The binder covers the exposed face of a β-sheet, along with a few neighbouring loops, on the bacterial large ribosomal subunit protein uL22. This surface mixes aromatic and aliphatic side chains with charged ones, many of them positive.

The target sequence is: MPLRERGEALKNETPHTYALARARYVRMSPRKVRRVVDLIRGKSLEEARAILRYTPHRAARVVAKVLESAAANGINDDRKNMLEDRMYVKAAFVDEGPALKRALPRARGSAHMIKKRTSHITIVVGEKNG

The starting binder, an 80-residue helical miniprotein, is: SSALREAVVDYIRRLIRFFRSQGLPVGDPENRNIIREIAQAYLEDLKEALGDDSDDEDEEAAEAQFIAEALDRLVREYAQ

Co-folded model of the target and the binder:
Amino acid sequence: MPLRERGEALKNETPHTYALARARYVRMSPRKVRRVVDLIRGKSLEEARAILRYTPHRAARVVAKVLESAAANGINDDRKNMLEDRMYVKAAFVDEGPALKRALPRARGSAHMIKKRTSHITIVVGEKNG
Amino acid sequence: SSALREAVVDYIRRLIRFFRSQGLPVGDPENRNIIREIAQAYLEDLKEALGDDSDDEDEEAAEAQFIAEALDRLVREYAQ
Repeated sequence: MPLRERGEALKNETPHTYALARARYVRMSPRKVRRVVDLIRGKSLEEARAILRYTPHRAARVVAKVLESAAANGINDDRKNMLEDRMYVKAAFVDEGPALKRALPRARGSAHMIKKRTSHITIVVGEKNG
Repeated sequence: SSALREAVVDYIRRLIRFFRSQGLPVGDPENRNIIREIAQAYLEDLKEALGDDSDDEDEEAAEAQFIAEALDRLVREYAQ
């Protein structure tokens, strides 16, 4: 029986002050997604929501989804019990995922291969003034 | 999996530098736990990208231990 599961269920009080969520294999380049993520880093949850709502970049919807998942993970996990009105974006970053190769039809009669970059997005929400 | 372990160590080093650049001290136990959790996810991403589909609980525990030990070592290096 894994000791980790038993210990985490009964005595794990330290991780109660943060929650995270990730989106993997997002079909957008890391550079483009980072522009949006950088806007919300350090902001309160309320501020981050407002920024993303009014940001005209395609990535804003995906980043908003990850932000809401991170918040939900903190609110709904009985061990964390985070308060939504105290939440802020403690950390947010983008890793490069695997590149996807795509063929484009070309007038020259041969396929042209292009490399479509993917991203992994991580958002960590913390709680202010515990 | 020596190459995987080296890649994870390099990633942890990059995470530490990033956290410090954002004013998040890496000696803080909460920040260390965050970095450890992210590093574990990164290792899983690497394994998936390389086609490693093993599902061995003993290997998973050993990898988690390795990450925890590497993180502790690297945090101490930054304290010096």

Nothing here is measured in a lab: the structures are predicted, and each outcome is a model's judgement of the interface.

At the start, the binder's second helix lies across the sheet. Its E30 and N31 meet target K90, its I34, E37 and I38 cover a patch formed by target Y18, L20, F93, T122 and V124, and its D45 and E48 reach the target's R22, R24 and Y25. From the first helix, Y11, L15 and F18 contact target D95, F93 and R41, respectively. Each new design is made from the best so far, called the template, and is compared with it. All mutations are in the binder.

What happens with E37M and A41Q, both in the second helix? The model finds this design less likely to bind, so the template stays. E37 hydrogen-bonds to target Y18 and rests against L20, while A41 sits against target R22. With the mutations, the binder has no reliable placement. Losing the hydrogen bond or crowding the arginine could each be responsible.

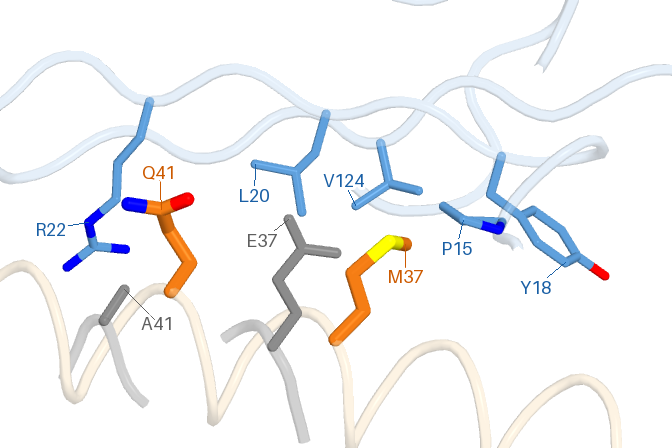
E37M and A41Q near target Y18, L20 and R22, with old side chains in gray, new ones in orange and target residues in blue. Throughout, dashed lines are the polar contacts of just the one model drawn; some don't hold up in repeat predictions, and the text doesn't count them.

How about N33A and A41G in the same helix? This design is more likely to bind, by the model, and becomes the template. Position 33 only grazes target Y18 before and after, and glycine keeps just a trace of alanine's contact with target R22. Smaller side chains may let the helix settle more comfortably, but neither mutation is tested alone.

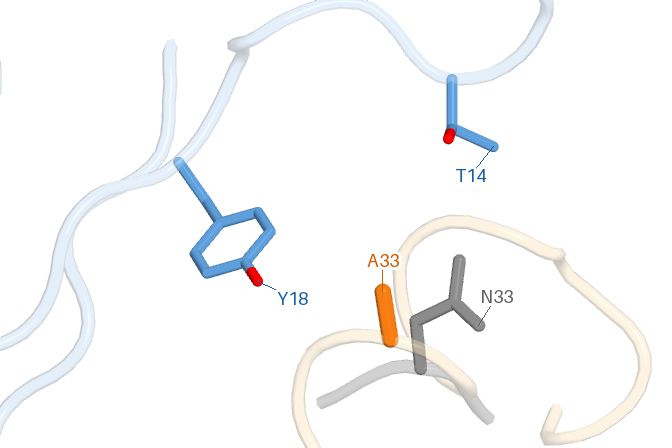
N33A beside target T14 and Y18.

What does Y42R, also in the second helix, do? It raises the predicted likelihood of binding and is carried forward. The tyrosine has no lasting contact with the target, whereas the arginine brushes target D95 and E96. A positive charge near two acidic side chains plausibly helps, even without a settled salt bridge.

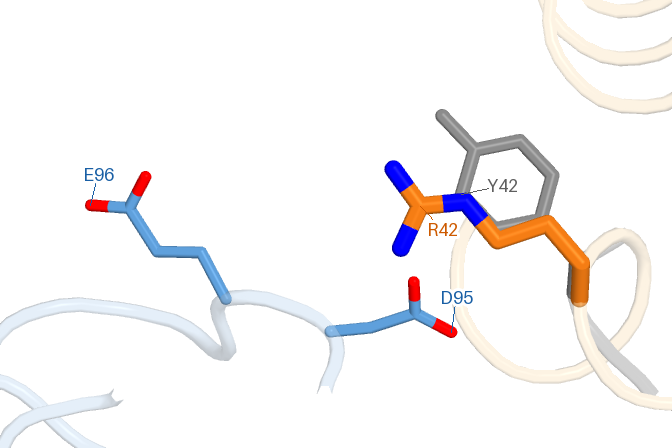
Y42R with target D95 and E96.

Does E37I suit the patch around target Y18 and L20? The model rates it far less likely to bind, and it is dropped. Glutamate offers both a hydrogen bond to Y18 and a carbon stem against L20, and with isoleucine the model cannot place the binder with confidence. Isoleucine could supply only the nonpolar contact, which suggests that the polar tip, also missing in methionine, matters.

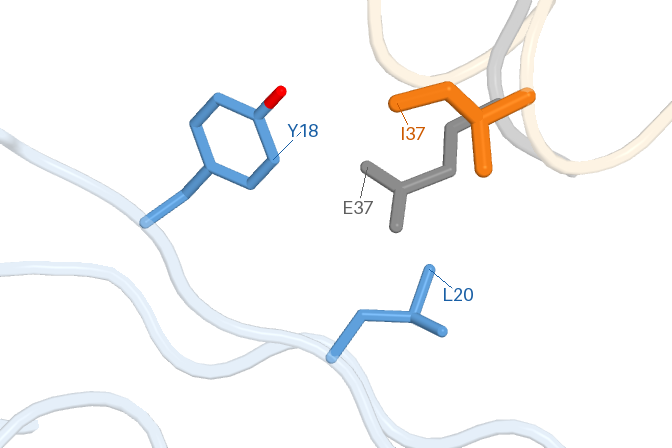
E37I facing target Y18 and L20.

What if N31Q lengthens an amide side chain early in the second helix? Binding becomes far less likely in the prediction, so N31 stays. Its hydrogen bond to target K90 gives way to a glancing contact. Elsewhere, binder F19 gains contact with target A91 and binder E30 gains a hydrogen bond to target T17, while E30 leaves target H16 and binder I38 leaves target T122. One extra carbon seems to put the amide out of register with the lysine.

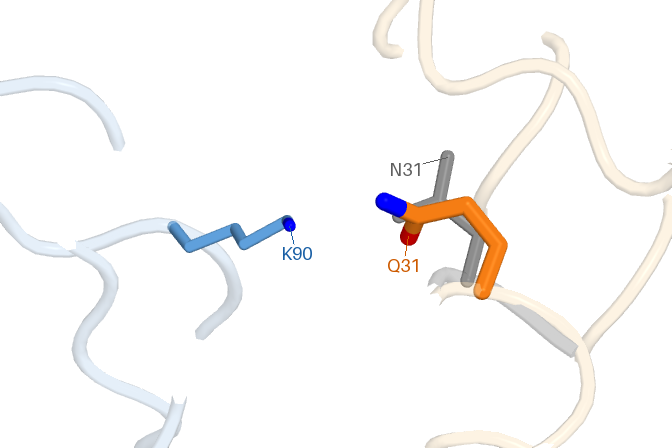
N31Q next to target K90.

And N31L, with a side chain close to asparagine in size? By the model, this design is also far less likely to bind, and it is set aside. Leucine's side chain cannot hydrogen-bond to target K90, and no dependable complex emerges. Together, the two variants suggest that this position needs both a polar group and the appropriate reach.

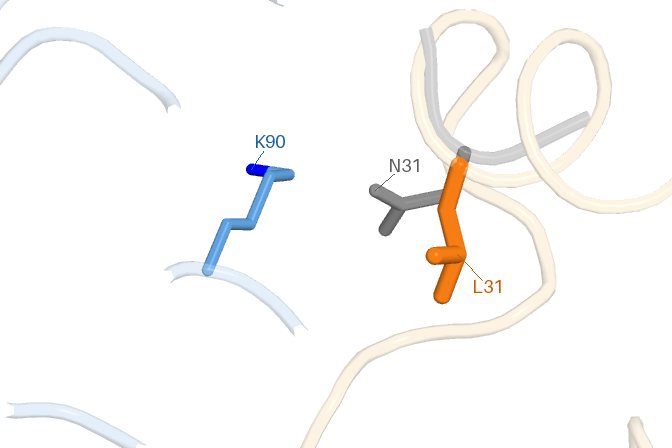
N31L next to target K90.

How does D45N, farther along the second helix, fare? The modelled chance of binding falls sharply, and the template is unchanged. D45 forms salt bridges with target R22 and R24. Asparagine has nearly the same shape but no charge, and the binder's position becomes uncertain, so the charge appears important.

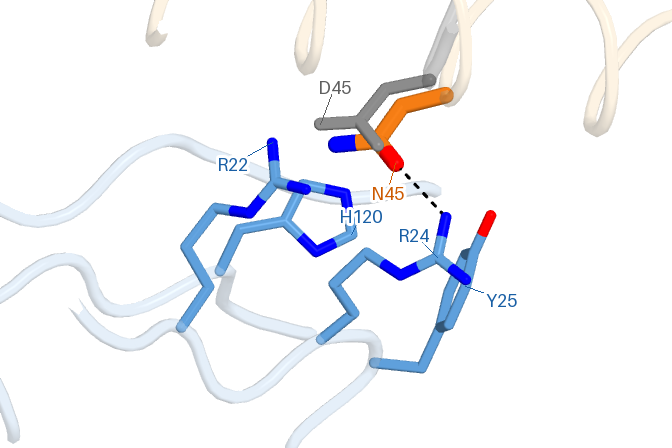
D45N among target R22, R24, Y25 and H120.

What about D45E, which keeps the charge and adds a carbon? The model judges it far less likely to bind, so aspartate remains. The arrangement with two salt bridges again gives way to an uncertain one. Charge alone seems insufficient: the shorter aspartate probably holds its carboxylate where both target arginines can share it.

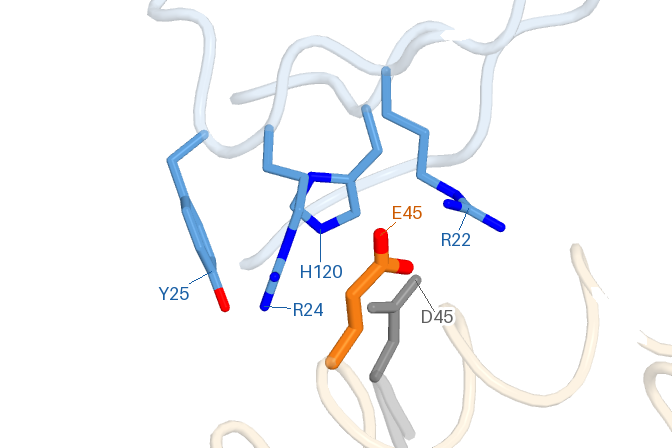
D45E among target R22, R24, Y25 and H120.

What follows from P29E, at the start of the second helix? The design is far more likely to bind, by the model, and takes over as the template. Neither residue holds a steady contact with the target, so the contacts do not explain the gain. Glutamate might favor the helix's first turn or complement the target's positive charge. The contacts of binder E30 with target H16 and binder I38 with target T122 disappear, as they do with N31Q, so their loss is unlikely to explain that earlier result.

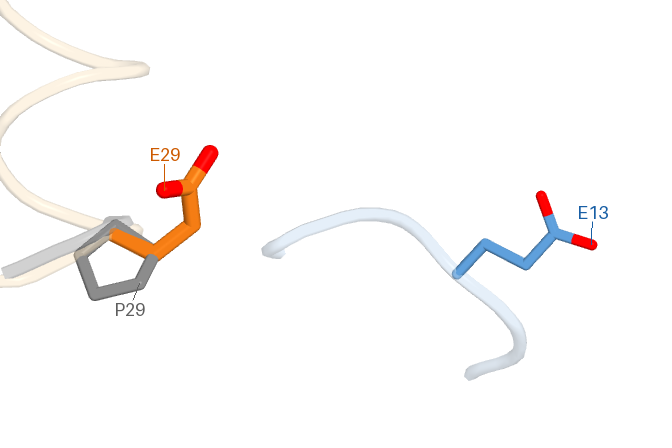
P29E with target E13.

How do L24D, in the loop after the first helix, and I38Y, in the second helix, work together? They leave the binder far less likely to bind in the model, and neither is kept. In the template, L24 leans on target K90 and I38 nestles against target L20 and F93, but the new design has no trustworthy placement. Aspartate removes a nonpolar surface and tyrosine may be too bulky, though their effects cannot be separated.

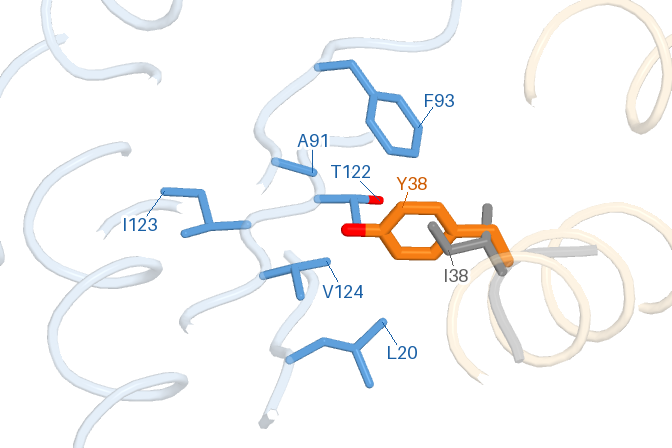
I38Y laid onto the template's pose, near target L20, F93, T122 and V124.

What comes of combining L24D with I34F, D45H and E48I in the second helix? Predicted binding is much less likely, and the template stands. I34 normally fits among target Y18, K90 and V124, while E48 forms a salt bridge with target R24 and a hydrogen bond with Y25. This design, which the model cannot dock convincingly, enlarges the side chain at 34, removes both acids facing the arginines and changes the loop contact. Any of these could contribute.

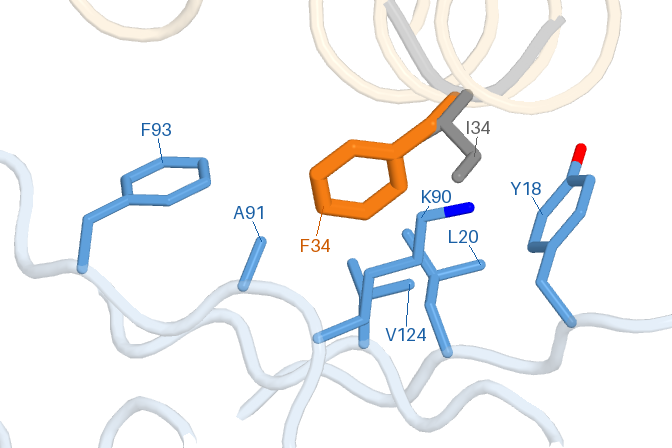
I34F laid onto the template's pose, near target Y18, K90 and V124.

What about mutations spread along the chain: L4I in the first helix, A49L in the second, D53H in the following loop and R76A in the third helix? The model considers this design more likely to bind, and all four enter the template. None of the old residues has a stable target contact, and of the new ones only L49 lightly touches the target, at P98. Binder A33 also gains contact with target H16. These small additions may help, but no single mutation can take the credit.

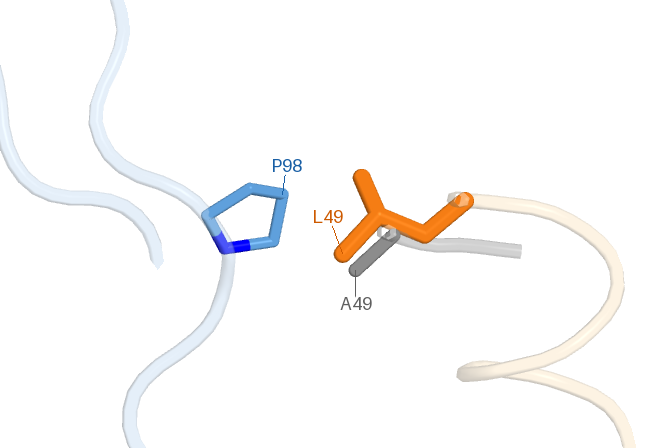
A49L beside target P98.

What do I38W and D45W, two tryptophans in the second helix, bring? The design is far less likely to bind, by the model, and neither mutation is retained. I38's fit against target L20 and F93 and D45's salt bridges to target R22 and R24 give way to a complex with no clear arrangement. The large rings may crowd the sheet, but the earlier changes at 45 suggest that losing aspartate could be enough.

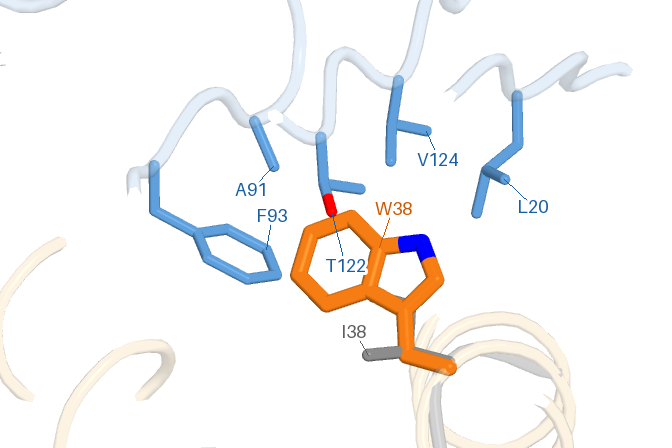
I38W laid onto the template's pose, near target L20, F93, T122 and V124.

How does E37I behave on the current template? It is again far less likely to bind, by the model, and is discarded. E37 still hydrogen-bonds to target Y18 and lies against L20, and replacing it again leaves the complex unresolved. The same result on two templates strengthens the case for glutamate here.

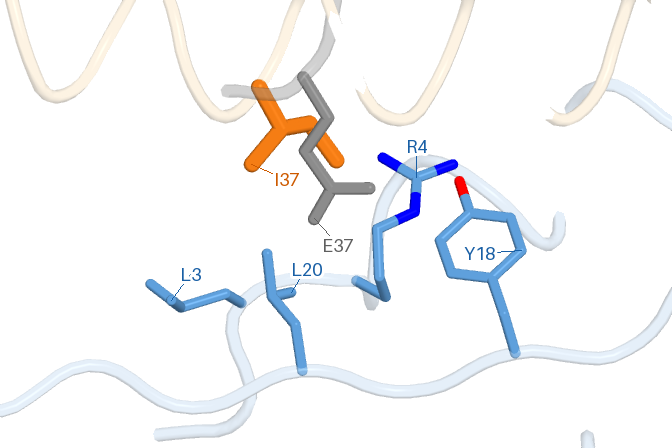
E37I with target L3, R4, Y18 and L20.

What happens when the second helix takes E30D, E37Q, R42P and D45I? The predicted likelihood of binding drops steeply, so the template holds. Before the change, E30 lies against target H16 and Y18, hydrogen-bonds to the backbone of T17 and forms a salt bridge with K90. Binder E37 and D45 make their usual contacts, and R42 skims target E96. Afterwards, the model cannot settle on a position for the binder. A shorter acid at 30, lost charges at 37 and 45, or a helix-bending proline could each play a part.

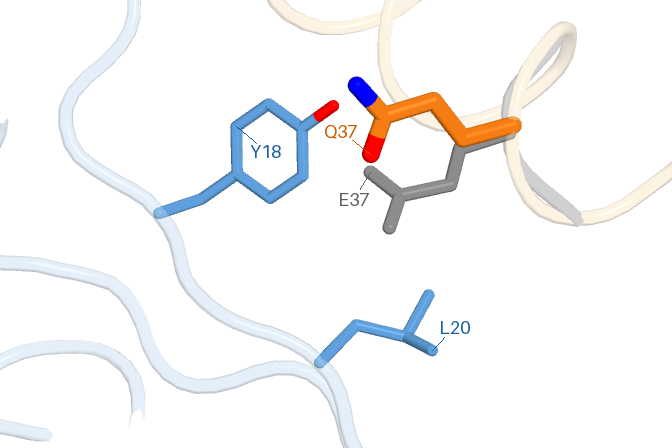
E37Q laid onto the template's pose, facing target Y18 and L20.

And what of E29P, A33N, I38T and R42Y, all in the second helix? The model finds this design far less likely to bind, and none is carried forward. In the template, E29 just reaches target H16, A33 rests on that histidine and makes a backbone hydrogen bond with target Y18, I38 covers target L20 and F93, and R42 grazes target E96. The new design has no definite placement. Three of the mutations restore starting residues and may undo earlier gains, while threonine puts a smaller, more polar side chain on a nonpolar patch, so the cause remains open.

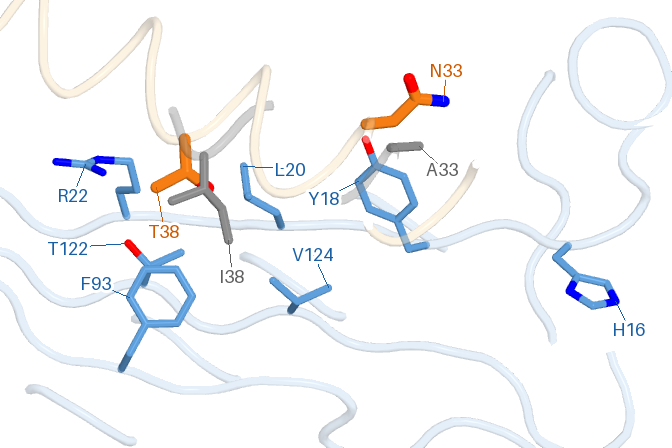
I38T and A33N near target H16, Y18, L20 and F93.

The best design overall carries L4I, P29E, N33A, A41G, Y42R, A49L, D53H and R76A. By the model, it is far more likely to bind than the starting binder, and its interface is predicted with confidence.

Its sequence is: SSAIREAVVDYIRRLIRFFRSQGLPVGDEENRAIIREIAQGRLEDLKELLGDHSDDEDEEAAEAQFIAEALDRLVAEYAQ

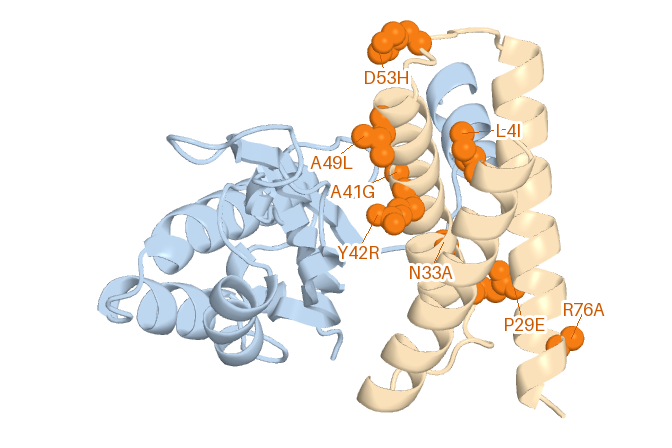
The whole final complex, with the target in pale blue, the binder in pale orange and the side chains that differ from the start as orange spheres.

For this target, the predictions favor a helix laid across the sheet, with nonpolar side chains in the middle and precisely sized polar ones around them. The clearest preferences are for asparagine at binder position 31 to meet target K90, glutamate at 37 to meet target Y18 and L20, and aspartate at 45 to bridge target R22 and R24. Isoleucines at 34 and 38 cover the nonpolar patch, glutamates at 30 and 48 pair with target K90 and R24, and leucine at 24 leans on K90, although these positions are changed only in combinations. Binder Y11, L15 and F18 complete the interface and are never varied.

The predicted gains come from designs that leave those contacts in place and adjust their surroundings: glutamate at 29, arginine at 42 near the target's acidic residues, and possibly small residues at 33 and 41 and leucine at 49. The predictions argue against removing the polar groups at 31, 37 or 45, and against lengthening 31 or 45 by even one carbon. With less certainty, they also disfavor aromatic rings at 34 or 38, an acid at 24 and proline in the middle of the second helix.